# Designing a minibinder against TusD

The target is TusD, a sulfurtransferase complex subunit from an unclassified member of the Halieaceae. Its site combines a strand near the C-terminus with neighboring helices and loops.

Target sequence: MKTLSLLIKNEPALTSGSVRFARATAATSTRVDCVFFFGKGVLHATGDNKQFWSSWARSTGARLVLCSASAETCGLLADDDFSVEGLGELIATGLNSHRVVSFG

Starting 90-residue minibinder: MILIIENLTIKEAAEEIKKLYKEAKENGKLKNGSINIIVIEFKKPGKYTEEEIEIFAELMIAVLKLMDYSPEDEVEDFEELIKEVLIVLK

All structures and outcomes here are computed, and none comes from a binding experiment. Each trial makes mutations in the running best binder, initially the starting design.

## Trial 1: Glu41→Tyr and Glu84→Arg

Glu41, on binder strand 2, forms salt bridges with target Lys2 and Arg99. Glu84, on binder helix 3, grazes target Gly88. What would you anticipate for binding?

Prediction: A large decline. The variant cannot be placed reliably. Losing the acid that pairs with two positive residues is a plausible cause, though Arg84 may contribute.

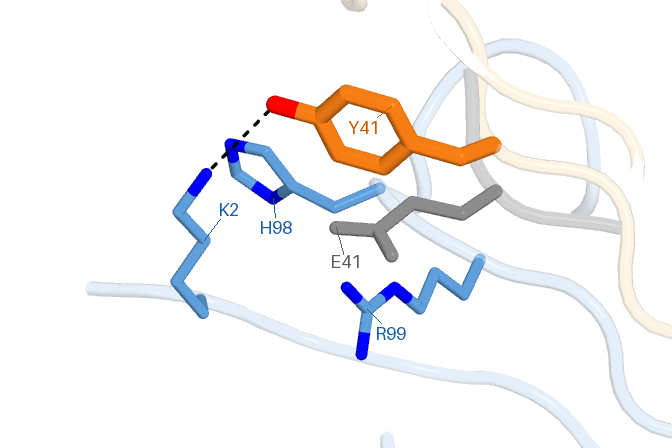
Binder Glu41→Tyr beside target Lys2, His98 and Arg99, with the old side chain gray, the new one orange and target residues blue. These views use one predicted model apiece and draw its polar contacts as dashes; some don't hold up in repeat predictions, and the text doesn't count them.

## Trial 2: Ala57→Val and Asp68→Trp

On binder helix 2, Ala57 rests against target Ile91 and Asp68 brushes target Lys9. Is this version predicted to bind better?

Prediction: No, it is a far poorer binder. No dependable pose emerges. Valine suits helices poorly, and tryptophan replaces an acid with bulk near a lysine, so either could be responsible.

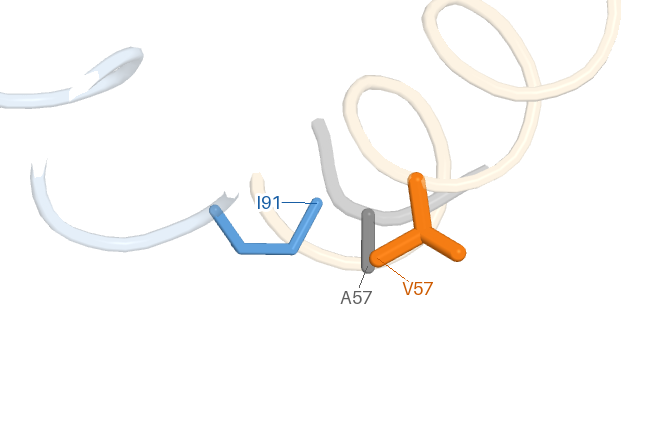
Binder Ala57→Val beside target Ile91.

## Trial 3: Tyr69→Glu and Glu84→Leu

Tyr69, on binder helix 2, lies against target Lys9, Phe38 and Gly39 and hydrogen-bonds to target Ser70. Binder Glu84 skims target Gly88. Which do you expect: stronger, weaker or unchanged?

Prediction: Much weaker. The binder's placement becomes uncertain, perhaps because glutamate cannot replace the ring's packing.

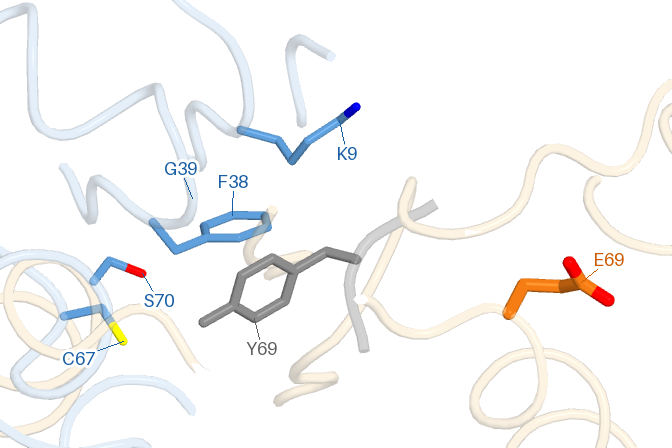
Binder Tyr69→Glu, overlaid on the earlier pose, near target Lys9, Phe38, Gly39 and Ser70.

## Trial 4: Glu41→Ile and Leu64→Met

Binder Glu41 pairs with target Lys2 and Arg99, while Leu64, on binder helix 2, meets target Phe38. Is the modelled variant stronger?

Prediction: No, about equivalent, so it is not kept. Binder Ile41 touches target Arg99 without salt bridges, and binder Met64 reaches target Phe38 and Leu87. The pose shifts, bringing binder Phe78 against target Gly17 and Phe103. New packing may offset the lost charge pairs.

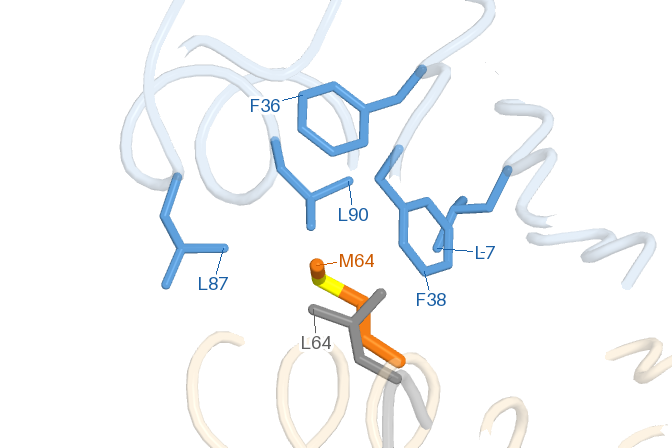
Binder Leu64→Met near target Phe38, Leu87 and Leu90.

## Trial 5: Glu41→Tyr and Ile53→Met

Binder Glu41 bridges target Lys2 and Arg99, and Ile53, on binder helix 2, touches target Leu95. Are these mutations likely to hurt?

Prediction: Yes, they likely hurt. No reliable pose is found. Both Tyr41 variants decline, suggesting tyrosine fits poorly here, although neither isolates it.

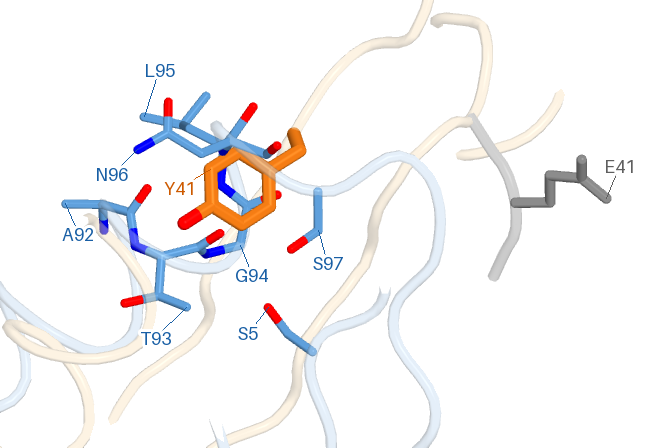
Binder Glu41→Tyr, overlaid on the earlier pose, with target Ser5 and Ala92 through Ser97.

## Trial 6: Glu41→Arg and Phe56→Tyr

Binder Glu41 faces target Lys2 and Arg99. Phe56, on binder helix 2, covers target Ile91, Gly94 and Leu95. What outcome would you anticipate?

Prediction: A large decline. The complex has no trustworthy arrangement. Arginine may repel the positive pair, and tyrosine's hydroxyl may be costly to bury against a nonpolar patch.

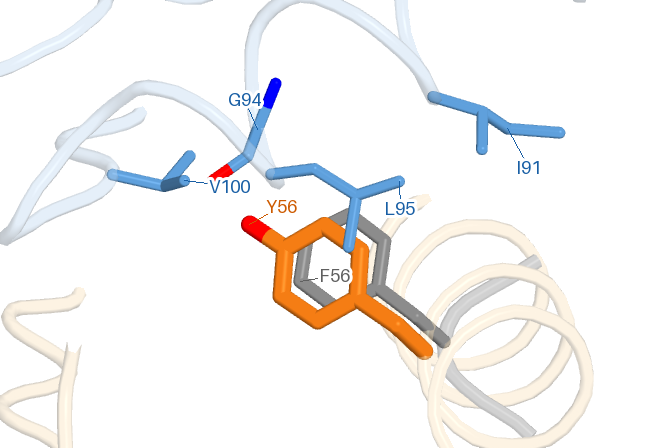
Binder Phe56→Tyr near target Ile91, Gly94, Leu95 and Val100.

## Trial 7: Leu8→Lys and Ala57→Lys

Leu8, in a binder loop, has no lasting target contact, while binder Ala57 touches target Ile91. Is this version predicted to bind better?

Prediction: Yes, it is the better binder, and both mutations carry forward. Binder Lys8 makes no steady contact, and binder Lys57 still meets target Ile91, presumably through its hydrocarbon stem. The pose shifts: binder Met60 reaches target Val100, binder Ile61 meets target Leu87, and the backbone of binder Leu64 hydrogen-bonds to target Lys9. Some contacts disappear, but this reseating may explain the gain. Neither lysine can be credited alone.

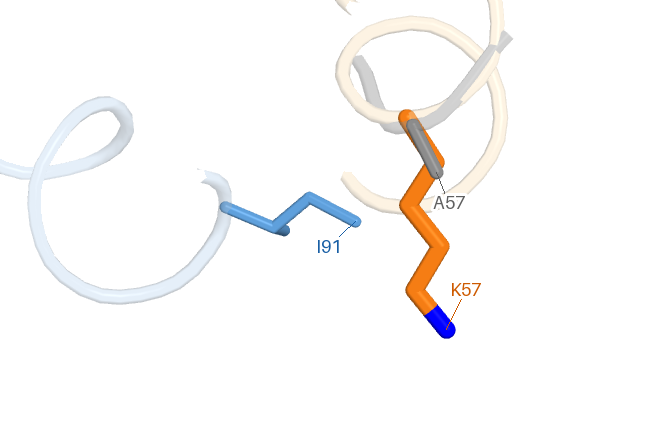
Binder Ala57→Lys beside target Ile91.

## Trial 8: Val39→Pro and Phe56→Met

Val39, on binder strand 2, touches target Val101. Binder Phe56 covers target Ile91, Gly94 and Leu95. Would you predict stronger, weaker or unchanged binding?

Prediction: Much weaker. No convincing pose remains. Proline lacks a backbone amide hydrogen and probably distorts the strand, while methionine gives up a broad aromatic surface.

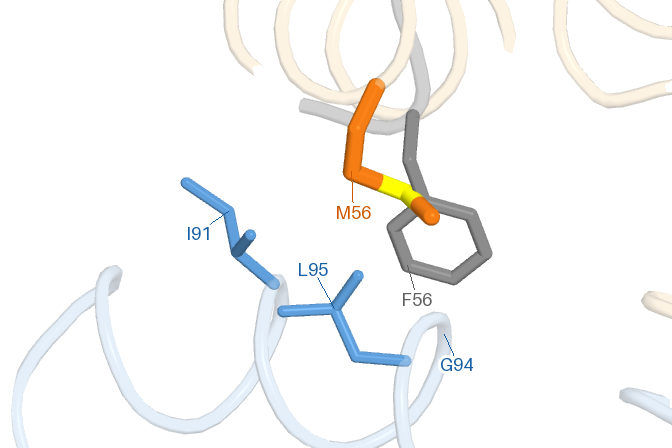
Binder Phe56→Met near target Ile91, Gly94 and Leu95.

## Trial 9: Lys57→Ala and Leu86→Ile

Binder Lys57 contacts target Ile91, and Leu86, on binder helix 3, contacts target Ala24. Is the modelled variant stronger?

Prediction: No, far weaker. Binder Ala57 still touches target Ile91, but binder Ile86 loses steady contact. The pose shifts, separating binder Met60, Phe78 and Val85 from target Val100, Gly17 and Phe21, respectively. Either mutation could have unseated the helices.

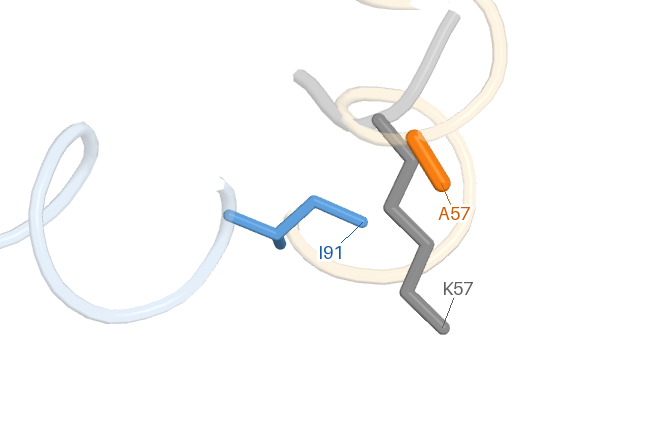
Binder Lys57→Ala beside target Ile91.

## Trial 10: Tyr48→Trp and Phe78→Asn

Tyr48, in a binder loop, leans on target Leu95. Phe78, on binder helix 3, covers target Gly17. Is this pair likely to hurt?

Prediction: Yes, it likely hurts. Binder Trp48 stays against target Leu95, but binder Asn78 disengages and binder Pro45 leaves target His98. The larger ring may disturb the loop, and lost helix packing may add to the cost.

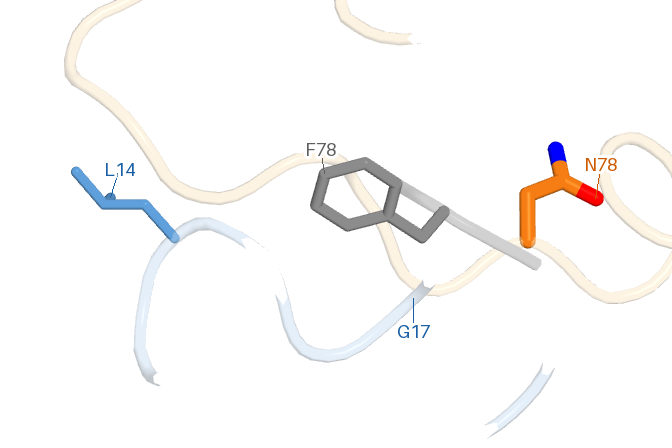
Binder Phe78→Asn near target Leu14 and Gly17.

## Trial 11: Ile53→Lys and Phe78→Asn

Binder Ile53 touches target Leu95, and binder Phe78 touches target Gly17. What would you anticipate here?

Prediction: Essentially no change, and the running best stays. Binder Lys53 holds the contact with target Leu95, while binder Asn78 again disengages. Binder Leu64 and Met67 gain packing against target Lys9 and Phe103, respectively. This casts suspicion on Trp48 in the previous trial, unless Lys53 compensates here.

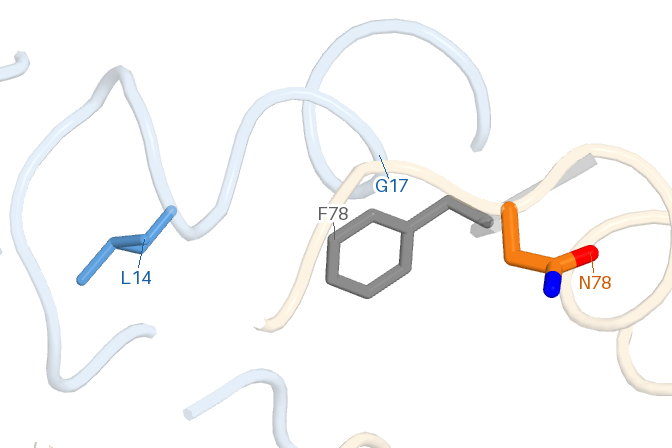
Binder Phe78→Asn with target Leu14 and Gly17.

## Trial 12: Glu41→Arg and Leu64→Ile

Binder Glu41 pairs with target Lys2 and Arg99. Binder Leu64 touches target Phe38, and its backbone hydrogen-bonds to target Lys9. Is this version predicted to bind better?

Prediction: No, it is far poorer. Binder Arg41 lies against the like-charged target Arg99. Binder Ile64 still meets target Phe38 but loses the hydrogen bond. Replacing attraction with repulsion probably contributes, consistent with the other Arg41 variant.

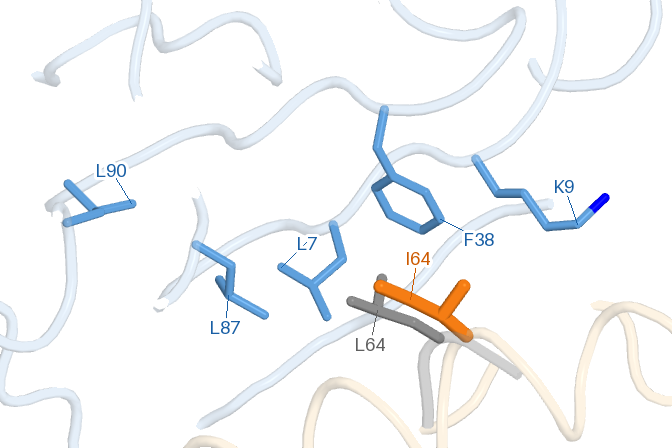
Binder Leu64→Ile near target Lys9, Phe38 and Leu87.

## Trial 13: Phe78→Met and Leu81→Tyr

On binder helix 3, Phe78 covers target Gly17, while Leu81 has no lasting target contact in the running best. Which do you expect: stronger, weaker or unchanged?

Prediction: Much stronger, and both mutations carry forward. Binder Met78 still covers target Gly17, binder Tyr81 makes no steady contact, and the backbone of binder Leu89 gains a hydrogen bond to target Thr30. These contacts hardly explain so large a gain; the pair may help helix 3 settle.

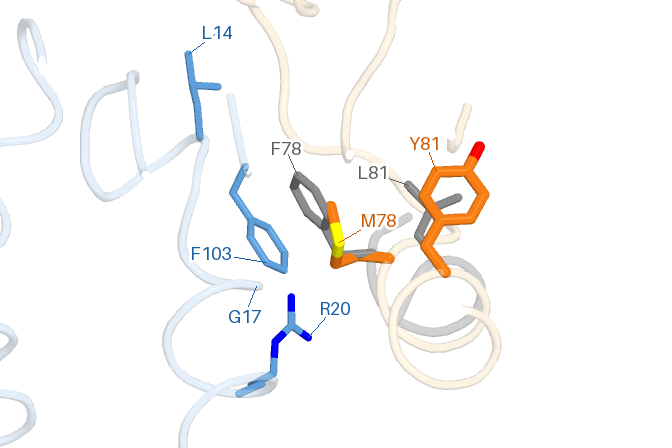
Binder Phe78→Met and Leu81→Tyr with target Leu14, Gly17, Arg20 and Phe103.

## Trial 14: Asn36→Asp and Lys90→Asn

Asn36, just before binder strand 2, shares a backbone hydrogen bond with target Gly104. The binder's terminal Lys90 grazes target Ser29. Is the modelled variant stronger?

Prediction: No, weaker. Binder Asp36 loses that bond and only brushes target Ser102 through Gly104. Binder Asn90 has no steady contact, and binder Met60 leaves target Leu90 and Ile91. Aspartate may be repelled by the carboxylate ending the modelled target chain.

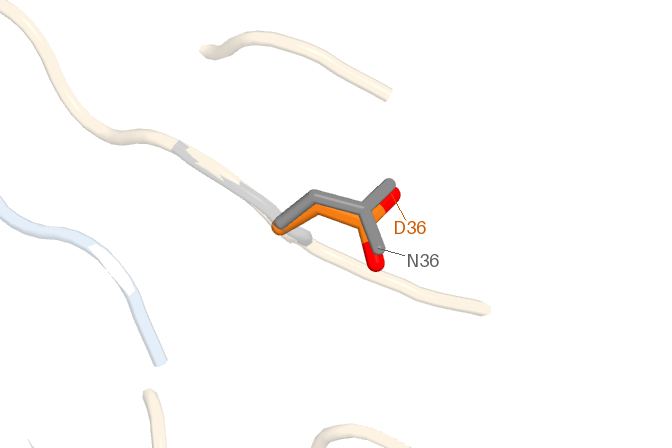
Binder Asn36→Asp, with no target residue near enough to draw.

## Trial 15: Ile40→Trp and Glu79→Trp

Ile40, on binder strand 2, pairs backbones with target Val100. Glu79, on binder helix 3, forms a salt bridge with target Arg20. Are these mutations likely to hurt?

Prediction: Yes, severely. The binder cannot be positioned with confidence. One tryptophan may crowd the paired strands, while the other cannot sustain the salt bridge.

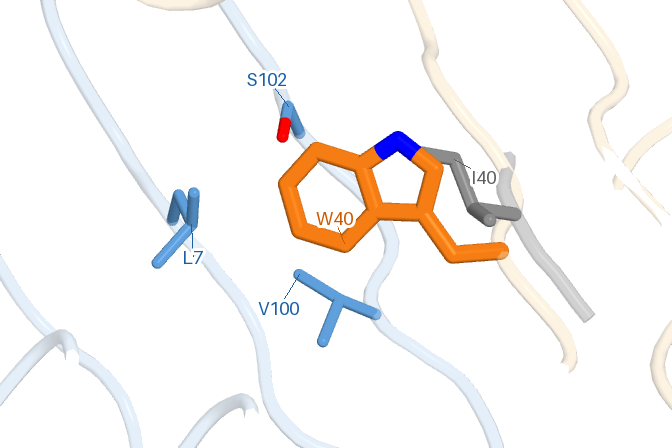
Binder Ile40→Trp near target Leu7, Val100 and Ser102.

## Trial 16: Glu41→Asp and Leu64→Ile

Binder Glu41 reaches target Lys2 and Arg99, while binder Leu64 contacts target Phe38 and Lys9. What outcome would you anticipate?

Prediction: A decline. Binder Asp41 bridges only to target Arg99, probably being too short to serve both partners. Binder Ile64 keeps the old contacts and adds packing against target Lys9, but binder Met60 leaves target Leu90 and Ile91. Either mutation may contribute.

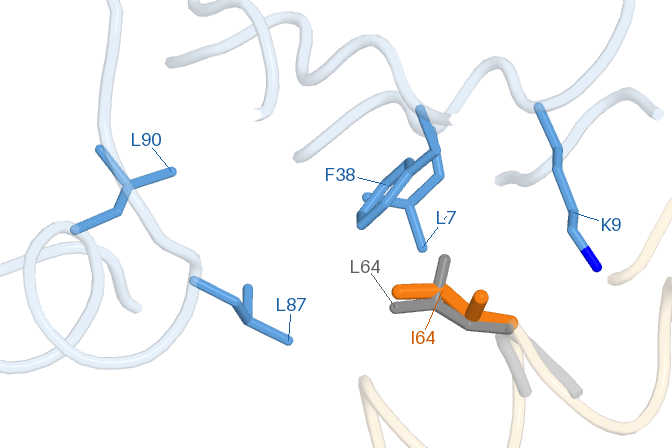
Binder Leu64→Ile with target Lys9, Phe38 and Leu90.

## The overall best design

The design from trial 13 is predicted to be far better than the start. It carries Leu8→Lys, Ala57→Lys, Phe78→Met and Leu81→Tyr.

Final sequence: MILIIENKTIKEAAEEIKKLYKEAKENGKLKNGSINIIVIEFKKPGKYTEEEIEIFKELMIAVLKLMDYSPEDEVEDMEEYIKEVLIVLK

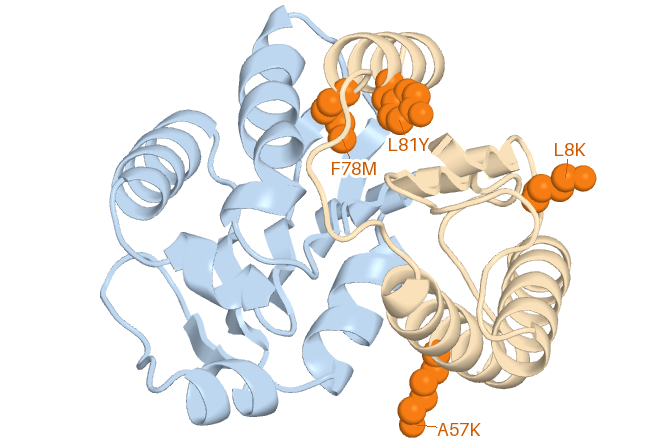
The final complex, with the target pale blue, the binder pale orange and side chains changed from the start as orange spheres.

## What does TusD want from a binder?

The predictions favor a binder strand whose positions 36, 38, 40 and 42 pair backbones with target Gly104, Ser102, Val100 and His98. Glutamate suits binder position 41, reaching target Lys2 and Arg99, although isoleucine there is tolerated alongside Met64.

On binder helix 2, they favor nonpolar Phe56, Met60, Ile61 and Leu64, together with Lys57, against target Phe38 and the helix spanning target Leu87 to Leu95. On binder helix 3, they favor Met78 together with Tyr81, and nonpolar Ile82, Val85, Leu86 and Leu89 around target Phe21. Binder Asp68 and Glu79 complement target Lys9 and Arg20.

Because mutations come in pairs, the warnings are tentative. The predictions disfavor proline or bulky rings at binder positions 39 to 41, arginine or aspartate at 41, aspartate at 36, and replacing Phe56 with tyrosine or methionine.